Engineer: The target is a SAM-dependent methyltransferase: MKPILDMTAGSRMFWWDKHNPLTIFLDRRRETFTVTYHNAGREPFDKEIEIAPDVQWDWAKKGLPFGKNQFNLVVFDPPHLLHAGKTSWLARKYGVLDEDWQNQLKRGMDEAMRVLKPYGTGMFKWNDDQIKLSEVLKAIGRKPIFGDKKAKTHWLIFMKEAEK

The starting design is a 68-residue minibinder: DDDDDDEENLQRVLAATKEFAKEFVKKGKTLDEWLKAIAPTINMLATKKLQKRARKLAKKLFKEAKKQ

In silico complex, binder last:
Amino acid sequence: MKPILDMTAGSRMFWWDKHNPLTIFLDRRRETFTVTYHNAGREPFDKEIEIAPDVQWDWAKKGLPFGKNQFNLVVFDPPHLLHAGKTSWLARKYGVLDEDWQNQLKRGMDEAMRVLKPYGTGMFKWNDDQIKLSEVLKAIGRKPIFGDKKAKTHWLIFMKEAEK
Amino acid sequence: DDDDDDEENLQRVLAATKEFAKEFVKKGKTLDEWLKAIAPTINMLATKKLQKRARKLAKKLFKEAKKQ
């Protein structure tokens, strides 16, 4: 059994080891594409982005394909862009939210809590560029225990309560 | 209790597996490709006994989806 689930793996860009042996990487996408980065005063450069999950699955529409109380840690870094063109590199790299985003984020977090073991940790990442964190927390209906913010990006920690 | 949770978890995995089986059959995938794709999900079940049961039932789901 693997103790960690990344339910929004993407290109695994914040993982120190992108092949962490303790982790199941899940994403609804499976694709490889090139993004051209533009730096002021320098030549643009290309970077290959690979999205290659262990489990290809749509948590927003279908929940998670795991039983309850299975993981010690769940990472949830959902799309944060409501308004982006489908062909933009941002939309391809991060995904785009559905207009039903409140229910989809609530379902994702509820499923993260369901699959966590008692006292298990949920790590939630949110960029507040388009949607305020307060609106997201209202939709999720859960309060984090602590977190940090750098620029527009939040890292929030949730803990699953024990079942009686 | 723990045995009831194990059965509930097996049924959740099988329900998710049934949807996958239909898609894999439509795509012309083989039984071996199917079992490889669902292994990460099945291997999260609590015991090797449950994993063997899930694998057996997943084979049945795929074969039945193929007959339709």
């Amino acid at each position: 059994m693997k103790p960690i689930l990344d339910m929004t793996a993407g290109s695994r860009m914040f993982w120190w080891d992108k092949h962490n042996p303790l982790t199941i990487f899940l994403d609804r996408r499976r694709e490889t594409f090139t993004v051209t980065y533009h730096n002021a005063g320098r030549e643009p450069f290309d970077k290959e982005i690979e999205i290659a999950p262990d489990v290809q699955w749509d948590w927003a529409k279908k929940g998670l394909p795991f039983g309850k109380n299975q993981f010690n840690l769940v990472v949830f870094d959902p799309p944060h862009l409501l308004h982006a063109g489908k062909t933009s590199w941002l939309a391809r790299k991060y995904g785009v939210l559905d207009e039903d985003w409140q229910n989809q984020l609530k379902r994702g977090m509820d499923e993260a809590m369901r699959v966590l073991k008692p006292y298990g940790t949920g790590m939630f990442k949110w960029n507040d560029d388009q949607i305020k964190l307060s609106e997201v927390l209202k939709a999720i209906g859960r309060k984090p225990i602590f977190g940090d913010k750098k620029a527009k990006t939040h890292w929030l920690i949730f803990m699953k309560e024990a079942e009686k | 209790d723990d045995d009831d949770d194990d059965e509930e978890n097996l049924q959740r995995v099988l329900a998710a597996t049934k949807e996958f089986a239909k898609e894999f059959v439509k795509k012309g995938k083989t039984l071996d490709e199917w079992l490889k794709a669902i292994a990460p999900t099945i291997n999260m079940l609590a015991t090797k006994k449950l994993q063997k049961r899930a694998r057996k039932l997943a084979k049945k789901l795929f074969k039945e989806a193929k007959k339709q």

Where do they meet?

Analyst: Binder helix 1 runs past the target's Trp57 and the stretch from Lys62 to Lys68, and reaches Glu111. Helix 2 covers a largely hydrophobic target patch that includes Ile24, Val55, Pro65, Phe66 and Phe71. All structures and outcomes here are computed predictions, with no experimental confirmation.

Engineer: The first step is M44G. What does the binder's Met44 touch, and what happens without it?

Analyst: From helix 2 it lies against the target's Met1, Lys2, Ile24, Phe66, Gln70 and Phe71, and its backbone hydrogen-bonds to Gln70. Glycine scores below the parent sequence, meaning the best design so far. No reliable pose emerges, probably because glycine leaves the patch uncovered and loosens the helix.

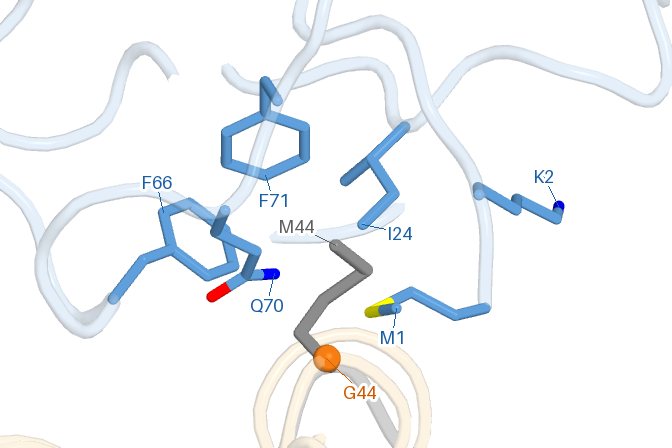
M44G beside target Met1, Ile24, Phe66 and Phe71, with the old side chain gray, the new residue orange and target residues blue. In every panel, a dashed line is a polar contact in that particular model; some don't hold up in repeat predictions, and the text doesn't count them.

Engineer: And M44A, against the same patch?

Analyst: It is also disfavored by the calculation, and its placement is uncertain. Alanine suits a helix, so the missing side-chain reach is the likelier problem in both cases.

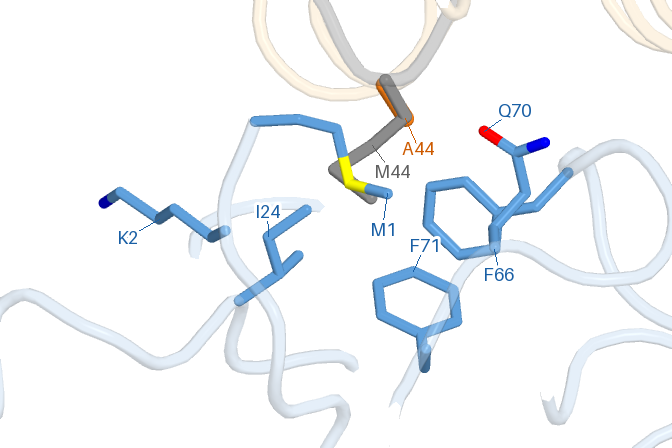
M44A with target Met1, Lys2, Ile24, Phe66, Gln70 and Phe71.

Engineer: What about A16K with E19N, in helix 1?

Analyst: Ala16 sits against the target's Trp57 and Pro65, while Glu19 forms a salt bridge with target Lys62. The pair scores far below the parent sequence, with no dependable pose. Lysine may crowd a snug spot, and asparagine gives up the charge pairing, but their effects can't be separated.

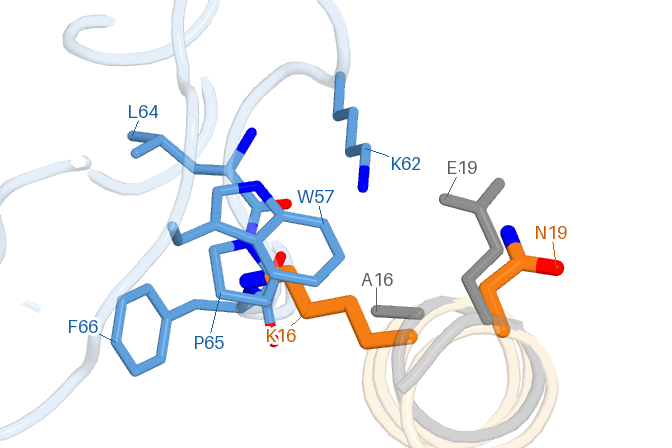
A16K and E19N, overlaid on the parent's pose near target Trp57, Lys62 and Pro65.

Engineer: How do N9D, T41V and M44A fare together?

Analyst: Asn9 in helix 1 touches target Gly67 and hydrogen-bonds to the Lys68 backbone. Thr41 in helix 2 rests on target Pro65 and Phe66, and Met44 covers its patch. Computed binding goes down sharply, and the binder can't be placed with confidence. M44A is already unfavorable alone, and the share of each other change is unknown.

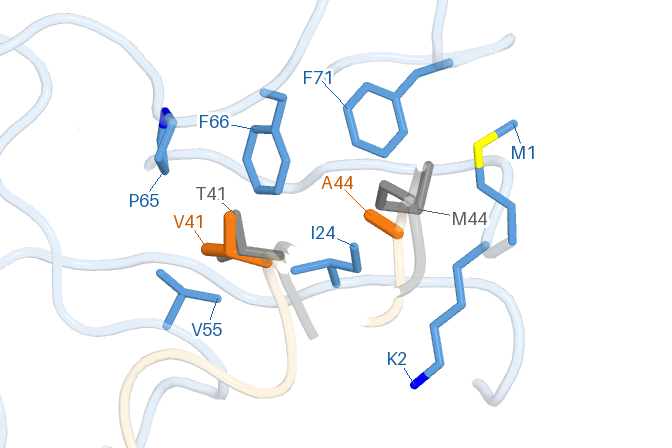
M44A and T41V with target Ile24, Val55, Pro65, Phe66 and Phe71.

Engineer: E19R reverses the charge that pairs with target Lys62. What follows?

Analyst: A much poorer predicted binder, without a trustworthy pose. A plausible reason is that attraction to the lysine turns into repulsion.

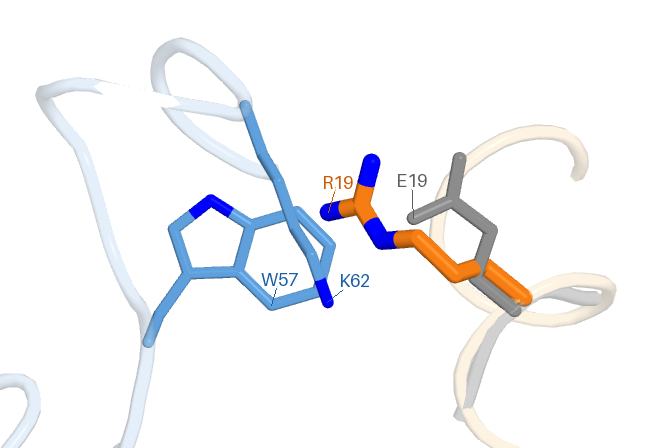
E19R, overlaid on the parent's pose beside target Trp57 and Lys62.

Engineer: Next is T41I, at the threonine on target Pro65 and Phe66.

Analyst: It is favored by the calculation and enters the parent sequence. Ile41 keeps both contacts and adds target Val55, although the backbone hydrogen bond from binder Met44 to target Gln70 disappears. The larger, nonpolar side chain probably fits this greasy surface better than one bearing a hydroxyl.

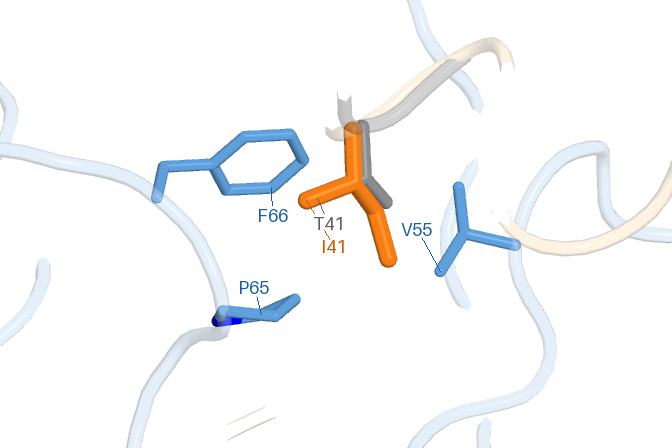
T41I with target Val55, Pro65 and Phe66.

Engineer: What does F20M do?

Analyst: In the current parent sequence, Phe20 of helix 1 leans on target Trp57. Computed binding goes up, and the change is kept. Met20 touches the same tryptophan, and binder Met44 regains its backbone bond to target Gln70. A flexible side chain may settle against the ring more easily than phenylalanine does.

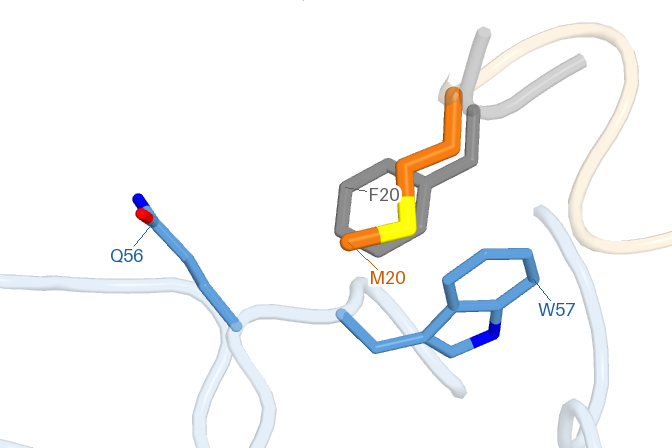
F20M with target Gln56 and Trp57.

Engineer: Then D6N, T17V and M44Q arrive together.

Analyst: Asp6 and Thr17 in helix 1 have no lasting target contact, while Met44 sits on its usual patch. The variant scores above the parent sequence, and all three changes carry forward. Asn6 and Val17 remain out of steady contact. Gln44 still covers target Met1, Ile24, Phe66 and Phe71, loses Gln70, and hydrogen-bonds to the Lys2 backbone. Glutamine may supply the reach that glycine and alanine lack, plus a useful polar tip, though this step doesn't isolate it.

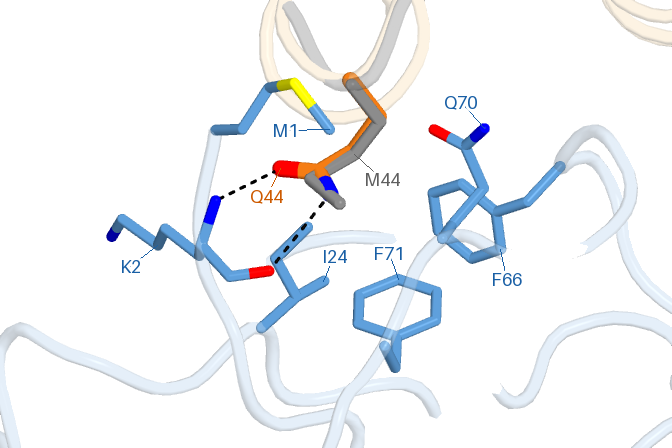
M44Q with target Met1, Lys2, Ile24, Phe66, Gln70 and Phe71.

Engineer: What about E8W, N9Q and I41V?

Analyst: Glu8 in helix 1 lies along target Lys68 in a salt bridge, and Asn9 bonds to that lysine's backbone and touches Gly67. Ile41 spans target Val55, Pro65 and Phe66. The combination is strongly disfavored by the calculation and yields no reliable pose. The lost charge, the longer amide or the smaller hydrophobic group could each contribute.

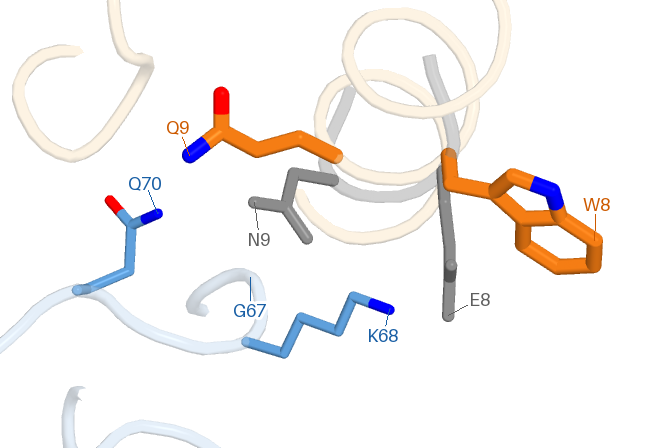
E8W and N9Q, overlaid on the parent's pose near target Gly67, Lys68 and Gln70.

Engineer: And D2E, at the start of helix 1?

Analyst: Asp2 makes no consistent contact with the target. Computed binding is about unchanged, so aspartate stays. Glutamate finds no steady partner either and has the same charge, which likely explains the tie.

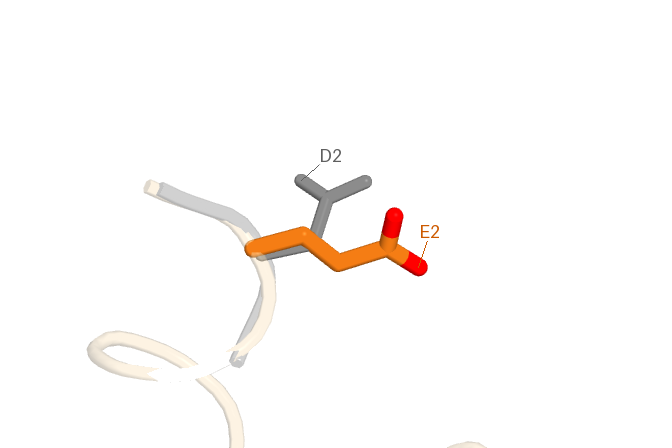
D2E, with no target residue near enough to draw.

Engineer: How about E23D, further along that helix?

Analyst: Glu23 pairs with target Lys62 in the starting design, but has no stable contact in this parent sequence. The variant scores about level and isn't adopted. Asp23 is likewise unengaged, so the shortening probably has little to disturb.

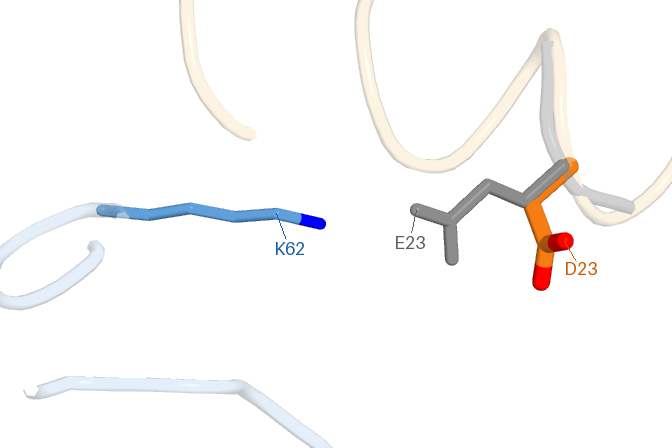
E23D with target Lys62.

Engineer: I41S replaces the isoleucine on target Val55, Pro65 and Phe66. How does it compare?

Analyst: It scores far below the parent sequence. Ser41 still touches Pro65 and Phe66 and even hydrogen-bonds to the Pro65 backbone, but loses Val55. Together with T41I, this suggests that nonpolar bulk is worth more here than an added hydrogen bond.

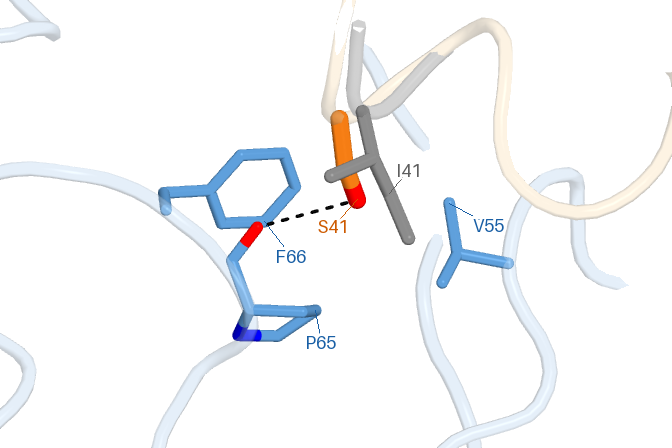
I41S with target Val55, Pro65 and Phe66.

Engineer: What happens with D1S and W34H?

Analyst: Neither Asp1, at the binder's tip, nor Trp34, in helix 2, holds a steady target contact. The result is a better predicted binder, and both changes join the parent sequence. Ser1 and His34 make no lasting contact either, so the contacts don't explain the gain, and neither change can be credited alone.

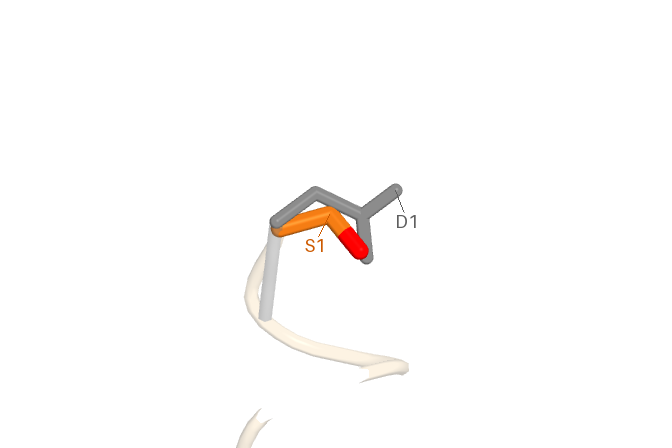
D1S, with no target residue close enough to show.

Engineer: Now take R12K, V13L and A46Y.

Analyst: Arg12 in helix 1 hydrogen-bonds to the target's Leu64 backbone, forms a salt bridge with Glu111, and lies against Arg114 despite their like charges. Val13 grazes target Pro65, Phe66 and Gly67, and Ala46, in a loop, brushes target Met1. Computed binding goes down steeply. Lys12 keeps only the like-charge proximity to Arg114, Leu13 just skims Pro65, and binder Glu8 no longer rests against target Lys68. Tyr46 does gain packing against Met1 and a hydrogen bond to the target's Asn69 backbone. Losing the arginine's bonds may outweigh that, though the changes are entangled.

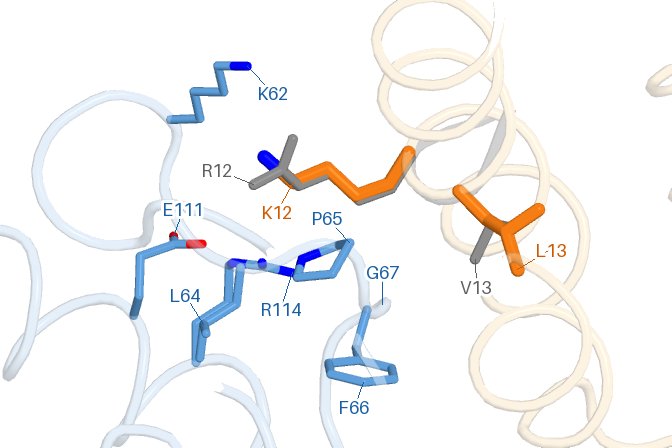
R12K and V13L with target Leu64, Pro65, Glu111 and Arg114.

Engineer: And R12E with E19L?

Analyst: Arg12 has those same partners, and Glu19 by now rests on target Trp57 instead of pairing with Lys62. This is a much poorer predicted binder. Leu19 keeps the Trp57 contact. Glu12 touches target Gly67 and forms a salt bridge with Arg114, but the links to Leu64 and Glu111 are gone. The new bridge seems an inadequate substitute, although removing the charge at binder position 19 may also cost something.

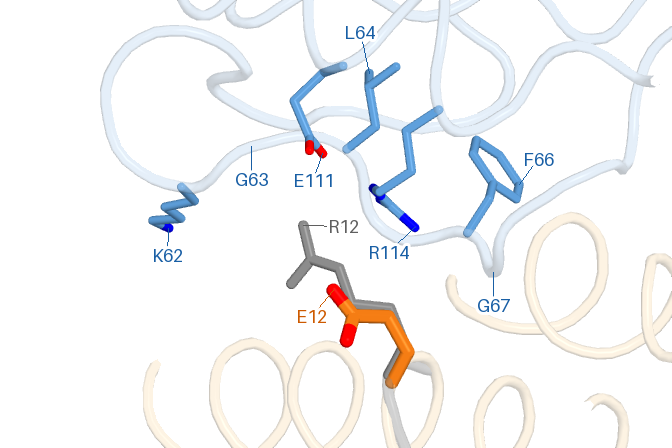
R12E with target Leu64, Gly67, Glu111 and Arg114.

Engineer: What does R12W do alone, in place of the arginine linked to target Leu64 and Glu111?

Analyst: It is heavily disfavored by the calculation, with no well-defined pose. Tryptophan offers bulk but no positive charge. Since the variant containing lysine also scores far lower, the site probably calls for arginine's length and hydrogen-bonding geometry as well as its charge.

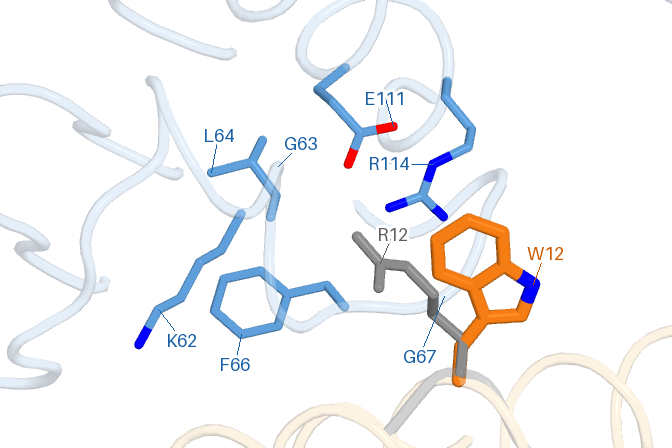
R12W, overlaid on the parent's pose near target Leu64, Glu111 and Arg114.

Engineer: Which design comes out best overall?

Analyst: The one carrying D1S, D6N, T17V, F20M, W34H, T41I and M44Q: SDDDDNEENLQRVLAAVKEMAKEFVKKGKTLDEHLKAIAPIINQLATKKLQKRARKLAKKLFKEAKKQ

It scores far above the starting design, and its interface is predicted with confidence.

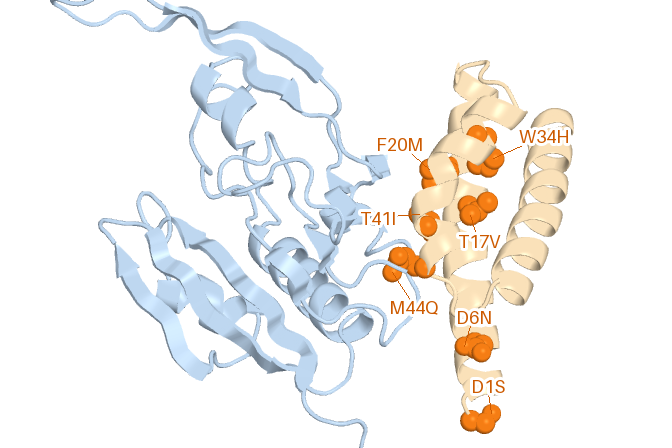
The whole final complex, with the target pale blue, the binder pale orange and side chains that differ from the start as orange spheres.

Engineer: So what does this target want from a binder?

Analyst: On helix 2, the predictions favor covering the hydrophobic patch. Pro40 sits on target Val55, and isoleucine at 41 spans Val55, Pro65 and Phe66. Position 44 appears to need a long side chain reaching target Ile24, Phe66 and Phe71, and glutamine there also bonds to the Lys2 backbone.

On helix 1, they favor arginine at 12, linking target Leu64 and Glu111. Target Trp57 is met by a small Ala16, by Glu19 and by Met20, which is preferred to phenylalanine. The best design also keeps acidic Asp5 and Glu8 beside target Lys68, and Asn9 on its backbone, though none of these three is tested alone.

The predictions argue against replacing Arg12, putting arginine at 19, placing a small polar residue at 41, or trimming 44 to alanine or glycine. They also caution against judging a change by one new hydrogen bond or salt bridge without asking what it gives up.